# Fitting a minibinder to a basic face of a Brassica protein

One arginine on a target helix met the starting binder in several ways at once: it paired with an acid, hydrogen-bonded to the backbone and lay against a hydrophobic side chain. It belonged to a site rich in arginine and lysine on a reverse transcriptase zinc-binding domain-containing protein from Brassica, possibly a single domain of that protein. The binder was an 80-residue helical minibinder. Every structure and effect described here came from a structural model, so each is a plausible prediction that no experiment has checked.

Target sequence: MMWLAHLDRLPTRARIAIWAVNTIDTCCVCNVYRETRDHLFLRCELSEQIWLLILKRLGYNPVRFHTWTAFFEWLGLRDNVCPTTLKRLAAQATVYSLWWERNNRLHNSISTPLYVTFKKIDRLVRNSITARRDRKKFRNLMSLWLKHE

Starting binder: GIEKEIDDFYEENEDPPDDKLIEFFAEKLSKAKTEKDAEIVFEYGIEDFINEEMAKKFLKLADKKGGKNGKKFSEYEKYL

Here is the predicted structure of the unmutated complex.
């Protein structure tokens, strides 16, 4: 589902590029700092708390992502903690859900509680793994995703 | 089928690095015999590519490996 939405021109990449060029003043999620790509997805209070929960689910110690570049470098690293497929799947679900919440607040003036946003990410990850469970790359990922819940 | 070849690749390569992913999927795309197989290779390849730079590198390598067959896999960029 996530990758089909990407092929349907899901605007995560295109909107991130457009958003990075468009100097919107205050982040509509926190109402404190400017809405840059680094802030919205990595440094905003909502995003930092979501990443703490996601990193815990993946088996990582807490870490702060300072820039989009550092975040993508982390996504490219191989380690013995978490398979790259699961790491990237969880990260994509997280970025998508943060963008969705930003749009929800901007356009509908409705905020979603932190734990509801996290459960939406969890559901996206579970659904993605389940849909692909017959493929070798995905076969063991559910057990790993559930290991730290 | 092509799906089995992809599964065999992941059986042989636990958590493959990005350059190995790009190489494998570019080779399979360049040699795909049907449009259906090409679509499967493309879709399965981009699942692990988080940014357009990686996907463009994959397509450019497929063009290089395709040689003189007349296909321009860089045209798949419209589907990214």
């Amino acid at each position: 589902m996530m990758w089909l939405a990407h092929l349907d021109r899901l605007p995560t990449r295109a909107r991130i590029a457009i958003w990075a060029v468009n100097t919107i003043d205050t982040c509509c999620v926190c109402n404190v700092y400017r809405e840059t790509r680094d802030h919205l997805f990595l440094r905003c209070e909502l995003s930092e708390q979501i990443w703490l929960l996601i990193l815990k689910r993946l088996g990582y110690n807490p870490v702060r992502f300072h820039t989009w570049t550092a975040f993508f470098e982390w996504l490219g690293l191989r380690d013995n903690v978490c398979p790259t497929t699961l790491k990237r799947l969880a990260a994509q679900a997280t970025v998508y859900s943060l963008w969705w919440e930003r749009n929800n607040r901007l356009h509908n003036s409705i905020s979603t509680p932190l734990y509801v946003t996290f459960k939406k990410i969890d559901r996206l990850v579970r659904n993605s793994i389940t849909a692909r469970r017959d493929r070798k790359k995905f076969r063991n990922l559910m057990s790993l995703w559930l290991k730290h819940e | 089928g092509i799906e089995k070849e992809i599964d065999d690749f992941y059986e042989e390569n636990e958590d493959p690095p990005d350059d190995k992913l790009i190489e494998f999927f570019a080779e399979k795309l360049s040699k795909a015999k049907t449009e259906k197989d090409a679509e499967i290779v493309f879709e399965y390849g981009i699942e692990d590519f988080i940014n357009e730079e990686m996907a463009k590198k994959f397509l450019k390598l497929a063009d290089k490996k395709g040689g003189k067959n007349g296909k321009k896999f860089s045209e798949y960029e419209k589907y990214l």

Each step mutated the baseline, meaning the best design up to that point, and was compared with it. All mutations were in the binder.

## The loops and the first helix

Step 1, I50P, brought a large predicted loss. In the loop after the binder's third helix, I50 had rested against the target's F72, L75 and R88, the arginine just described. With proline there, the model could not place the binder with confidence. Proline has a shorter reach and restricts the backbone, so on its own it may have left that hydrophobic patch poorly covered.

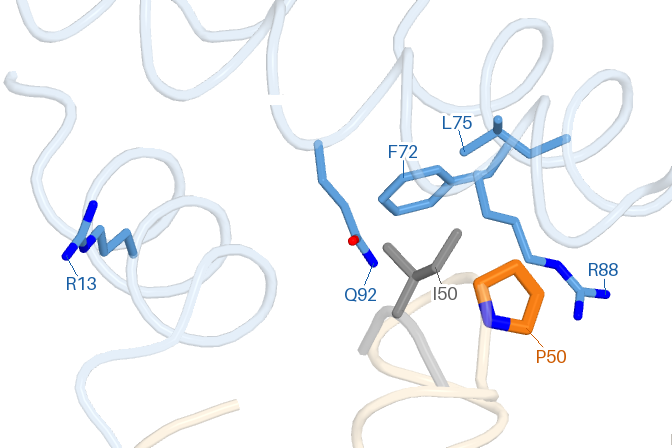
The I50P mutation near target F72, L75 and R88, with the old side chain in gray, the new one in orange and target residues in blue. Each close-up shows one of several predicted models, with close polar atoms joined by dashes; the text follows the consensus of the predictions, so the two can differ.

Step 2 combined E11Q with Y44L and ranked far worse. On the binder's first helix, E11 had formed salt bridges with target K136 and R139, while Y44, on the third helix, had leaned on target R135. The pair gave up both a negative charge and a flat ring suited to lying against arginine. No reliable binding arrangement emerged, and either mutation could have been responsible.

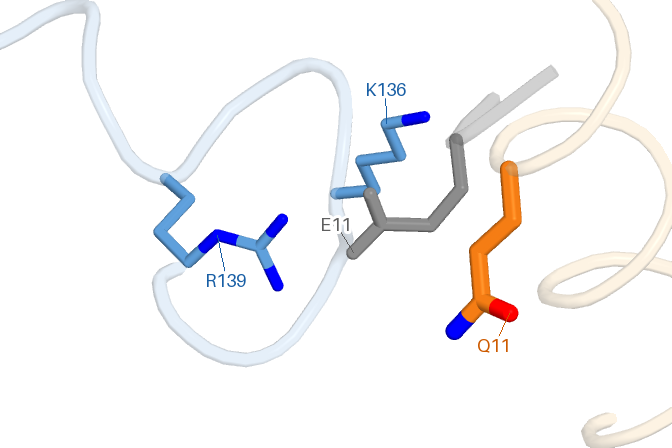
The E11Q mutation beside target K136 and R139.

With D15E in step 3, the modelled interaction got weaker. The binder's loop residue D15 had held target R78 through a salt bridge and a backbone hydrogen bond. It had also nestled against P83 and T84, hydrogen-bonding to the latter's side chain and backbone. Glutamate kept the charge, yet the binder's placement became uncertain, which suggested that this network depended on aspartate's shorter length.

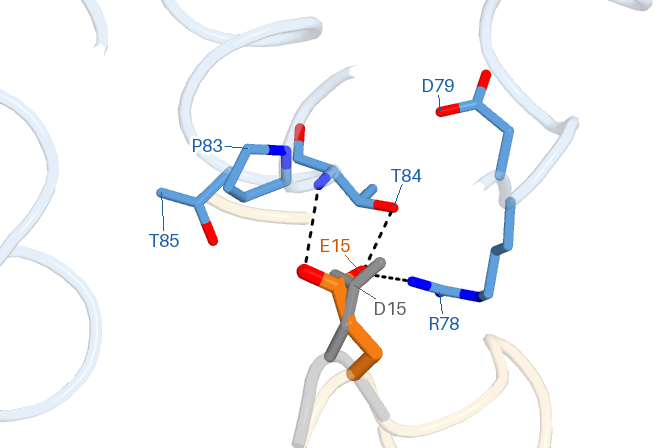
The D15E mutation among target R78, P83, T84 and T85.

Next door, P16E underperformed badly in silico in step 4. P16 had only grazed target R78, and the variant had no well-defined position on the target. An acid near an arginine might have looked attractive, but the proline probably mattered for shaping the loop that presented D15.

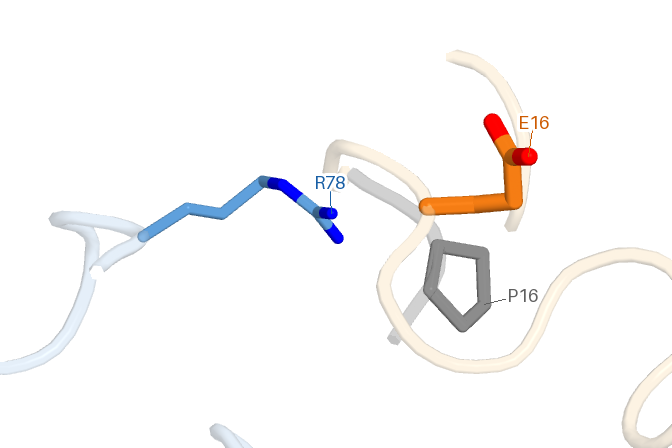
The P16E mutation near target R78, with the variant laid onto the earlier design's pose.

Step 5 paired P17F with I50N, for a large predicted loss. P17 had been in marginal contact with target R78, and I50 had covered F72 and L75. A loop proline gave way to a bulky ring while a hydrophobic contact turned polar. Either could have explained why the model no longer settled on a complex.

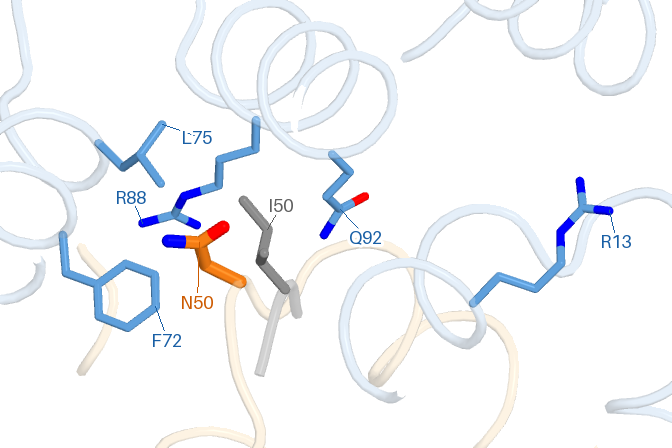
The I50N mutation near target F72, L75 and R88.

In step 6, D7N made the modelled interaction much weaker. From the first helix, D7 had hydrogen-bonded to the backbone of target K136. Asparagine is nearly the same size and can also form hydrogen bonds, but the docking became unreliable. The likely difference was charge, since a carboxylate is a stronger acceptor and complements the surrounding basic residues.

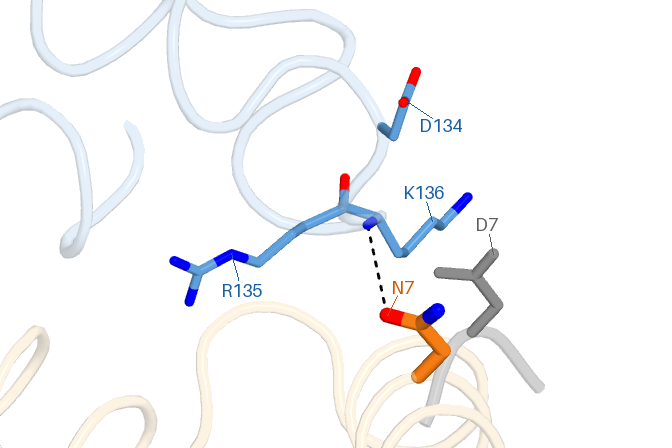
The D7N mutation beside target D134, R135 and K136.

## Around F72, R88 and K137

D18N and N51R, made together in step 7, ranked far worse. D18, on the binder's second helix, had formed a salt bridge with target R88, and loop residue N51 had sat against target F72. The model found no convincing fit. Both mutations made the binder more positive opposite an already positive surface, although their separate effects remained unknown.

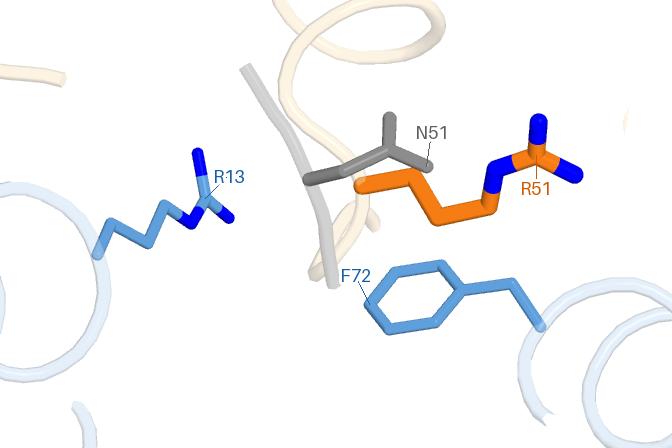
The N51R mutation near target R13 and F72, with the variant laid onto the earlier design's pose.

Step 8 tried D48Y, and the predicted loss was large. The binder's D48, just past the third helix, had lain against target K137 and formed a salt bridge with it, while its backbone hydrogen-bonded to R88. Tyrosine replaced a compact acid with a big neutral ring, and the complex was left unresolved. Lost charge and added bulk may both have contributed.

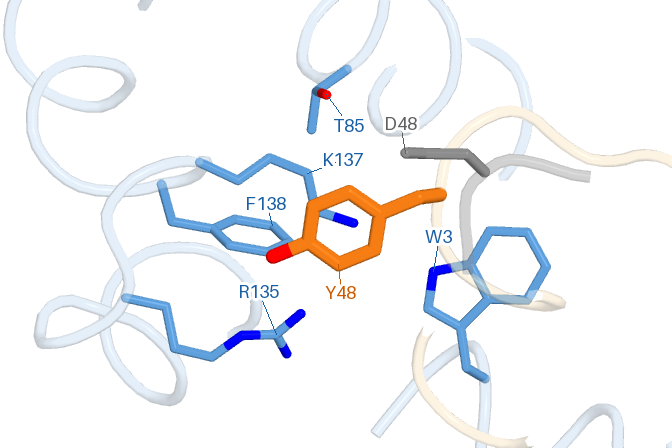
The D48Y mutation near target T85, K137 and F138, with the variant laid onto the earlier design's pose.

The combination of I50G and E52P in step 9 underperformed by a wide margin in silico. Glycine removed the side chain that had met target F72, L75 and R88. E52 had made no lasting contact, but proline could have altered the start of the binder's fourth helix. With no dependable structure of the complex, the two explanations could not be told apart.

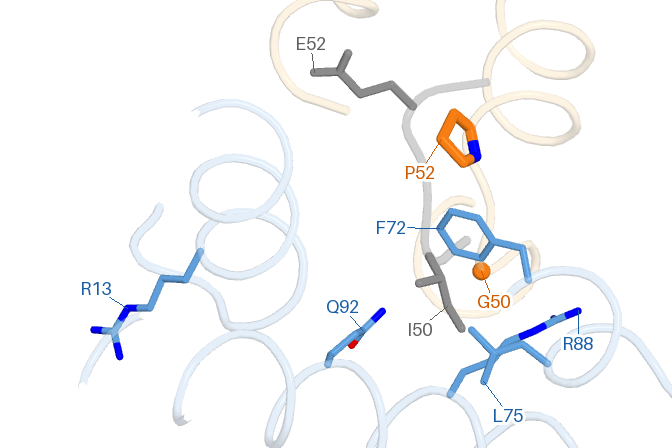
The I50G and E52P mutations near target F72, L75 and R88.

Step 10 made I46L and D48R, and the modelled interaction weakened sharply. I46, on the third helix, had only brushed target W3, whereas D48 had paired with K137. The binder's position was again uncertain. Placing a positive charge opposite that lysine was the more obvious suspect, though this step did not isolate it.

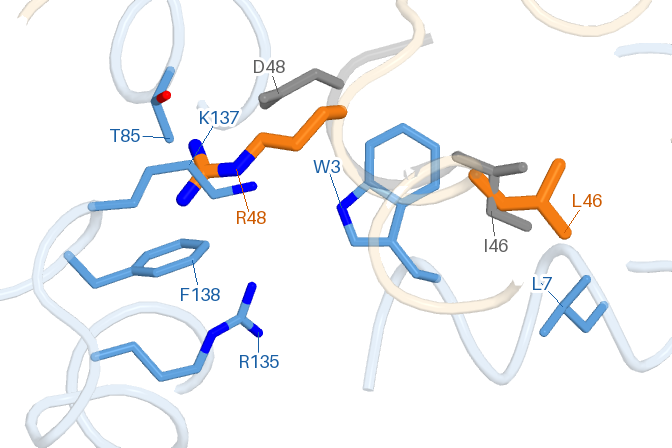
The D48R and I46L mutations near target W3, T85 and K137, with the variant laid onto the earlier design's pose.

Y10I ranked worse in step 11. The ring of Y10, on the first helix, had rested on target K136 and K137, and the isoleucine variant could not be docked with assurance. A broad aromatic face probably suited those long lysine side chains better than a short, branched one did. The starting design was still the baseline.

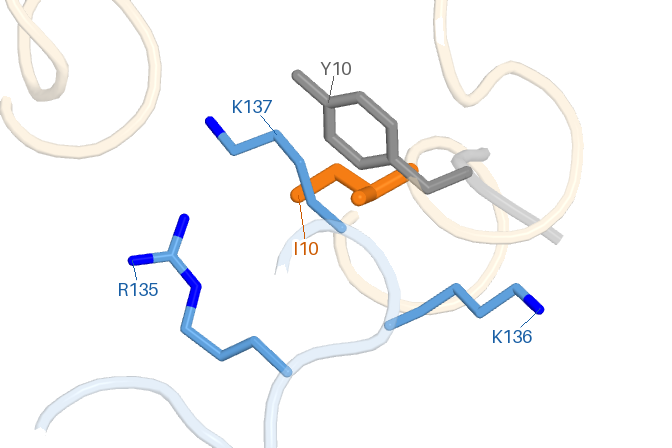
The Y10I mutation near target R135, K136 and K137, with the variant laid onto the earlier design's pose.

Step 12 combined I50P with N51I and produced a predicted gain. The binder shifted on the target. Where I50 had touched F72, L75 and R88, P50 now lay against R88 and Q92, and I51 covered both F72 and L75, where asparagine had reached only F72. Elsewhere, binder E39 met target W3, and binder Y79 met L4 and made a backbone hydrogen bond to R13.

The comparison with step 1 was instructive: the same proline had ranked far worse without N51I. Isoleucine at 51 apparently took over the hydrophobic role that position 50 gave up. N51I was never tried alone, so the proline's own contribution stayed open. Both mutations entered the baseline.

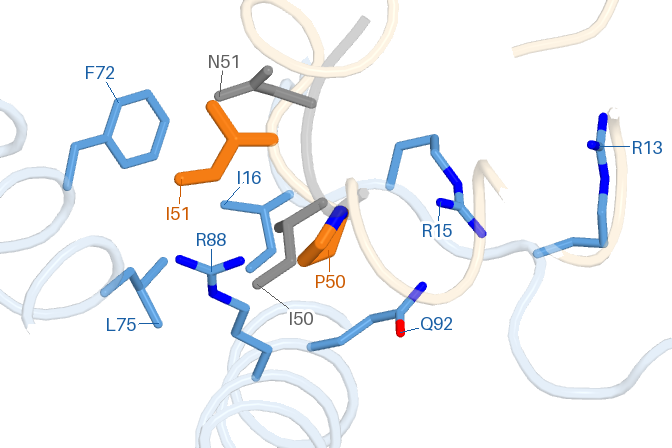
The I50P and N51I mutations near target F72, L75, R88 and Q92.

## The third helix and the margins of the site

I46L, on its own in step 13, outperformed the baseline in silico. I46 had by then been skimming target R13, and leucine made no persistent target contact. The binder moved again, and its E53 gained a salt bridge with target R37, a hydrogen bond to W68 and contact with F72. Meanwhile binder E39 and F42 left target W3, and Y79 left L4.

The benefit seemed indirect, perhaps because leucine sits more comfortably in a helix and changed how the binder presented its surface. It also strengthened the suspicion that D48R had caused the loss in step 10, although the baseline had differed then. I46L was carried forward.

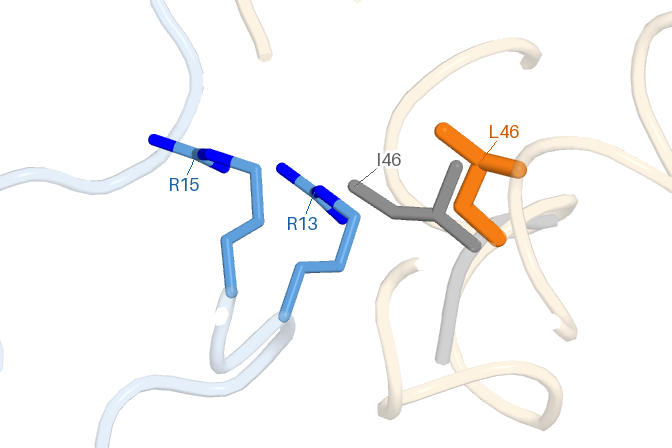
The I46L mutation near target R13 and R15.

In step 14, G66L ranked far worse. Neither glycine nor leucine at this position on the fourth helix made steady contact with the target. Even so, the binder shifted, and its E53 lost target R37, W68 and F72. Glycine may have allowed a backbone turn or tight internal packing that leucine could not, with consequences at the distant interface.

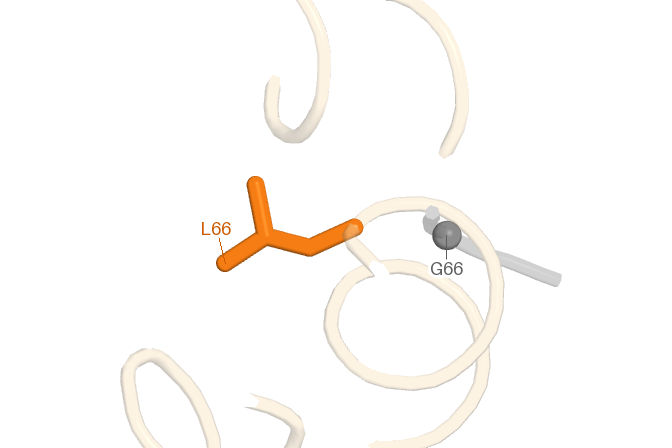
The G66L mutation, with the old binder laid onto the new pose and no target residue close enough to be drawn.

Step 15 joined D48E to L80F, and the modelled interaction got weaker. Glutamate kept the salt bridge to target K137 and the backbone hydrogen bond to R88, but dropped a hydrogen bond to T85 that D48 made in this baseline. At the binder's C-terminus, leucine and phenylalanine alike barely reached target R15. The missing T85 bond hinted that side-chain length mattered at 48, though L80F could not be excluded.

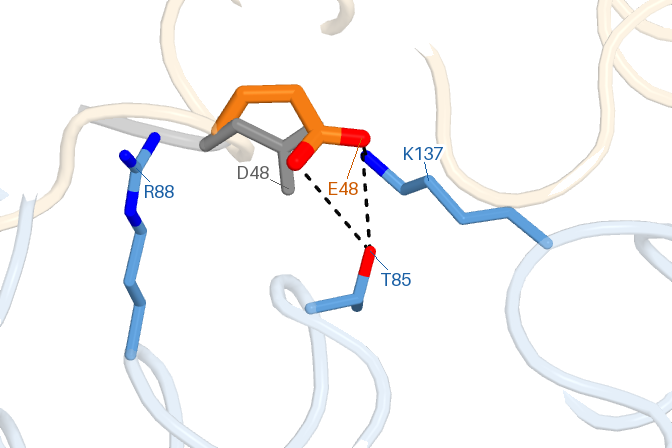
The D48E mutation beside target T85, R88 and K137.

E11Q and E47M together gave a large predicted loss in step 16. Binder E11 had been paired with target K136. E47, on the third helix, had formed salt bridges with R132, R135 and K137 while touching F138. Neither replacement carried a charge, and the model could not locate the binder reliably. Neutralizing E47 within that basic cluster looked costly, but E11Q had also been present in the loss at step 2, so the blame could not be assigned.

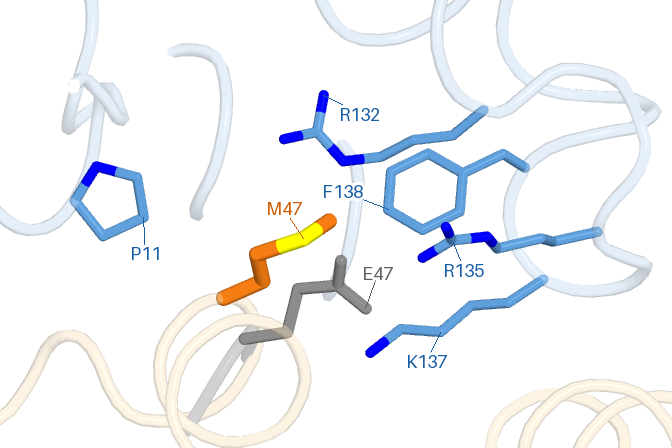
The E47M mutation among target R132, R135, K137 and F138.

Step 17, Y79L, underperformed in silico. On the fifth helix, Y79 no longer had a stable target contact, and leucine made only a glancing one with target M1. The binder was displaced, and its E53 again came away from R37, W68 and F72. The local contacts did not explain this, though tyrosine may have supported the binder's own fold.

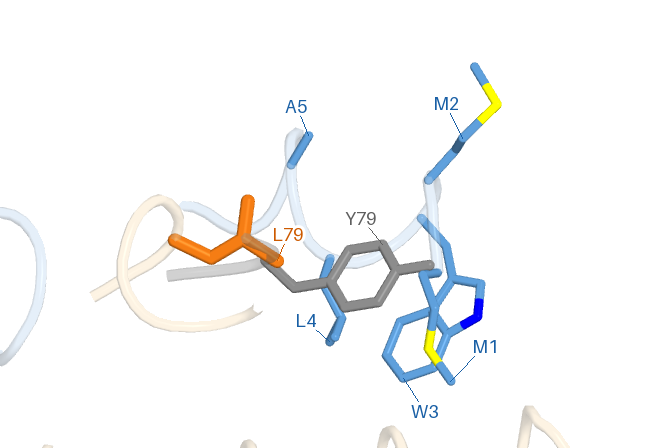
The Y79L mutation near target M1, W3 and L4.

With F42V in step 18, the modelled interaction got stronger. In this baseline F42, on the third helix, had no sustained contact with the target, and neither did the valine that replaced it. The contacts therefore offered no explanation for the gain. F42V was kept.

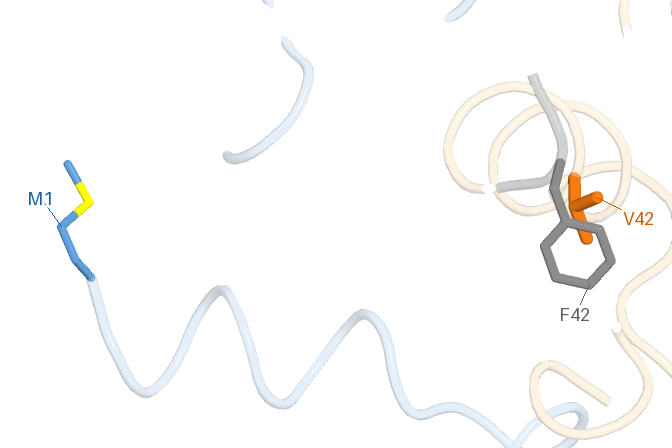
The F42V mutation near target M1.

## The resulting complex

The best design was the one from step 18, carrying F42V, I46L, I50P and N51I. It ranked far better than the start, and its interface was predicted with confidence.

Final binder: GIEKEIDDFYEENEDPPDDKLIEFFAEKLSKAKTEKDAEIVVEYGLEDFPIEEMAKKFLKLADKKGGKNGKKFSEYEKYL

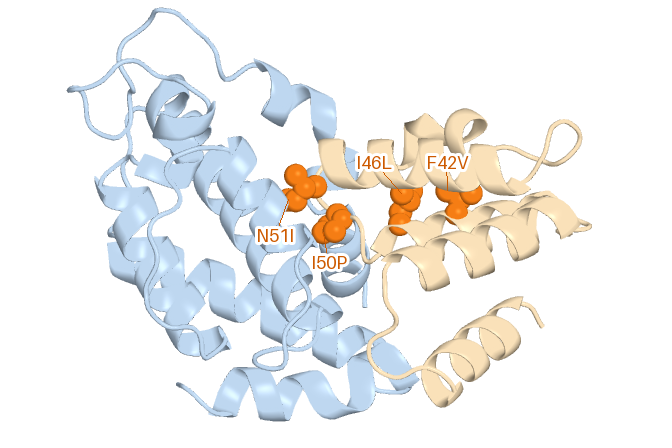
The whole final complex, with the target in pale blue, the binder in pale orange and the side chains that differ from the start as orange spheres.

## What this target wants

Above all, the predictions favored acids facing the target's basic residues. In the final model, binder D15 engaged target R78 and T84, D18 paired with R88, E47 met R132, R135 and K137, and D48 tied together T85, R88 and K137. D7 held the backbone of K136, with E11 alongside. Binder E43, E52 and E53 added salt bridges to target R13, R15 and R37, respectively. The single mutations argued most directly for aspartate at 7, 15 and 48.

The predictions also favored an aromatic ring at binder position 10, against target K136 and K137, and proline at 16. Y44 lay against target R135, though it was never mutated alone. Target F72 and L75 appeared to want hydrophobic cover, whichever residue supplied it: I50 at first, I51 after step 12, and M54 in the final model, where P50 rested on R88 and Q92. Just off the interface, leucine at 46 and valine at 42 were preferred.

The changes to avoid, on this computed evidence, were neutralizing or reversing the interface acids, lengthening D15, and giving up I50 without another hydrophobic residue to take its place. Leucine at 66 or 79 was also disfavored, a reminder that a position with no steady target contact could still affect how the whole binder sat.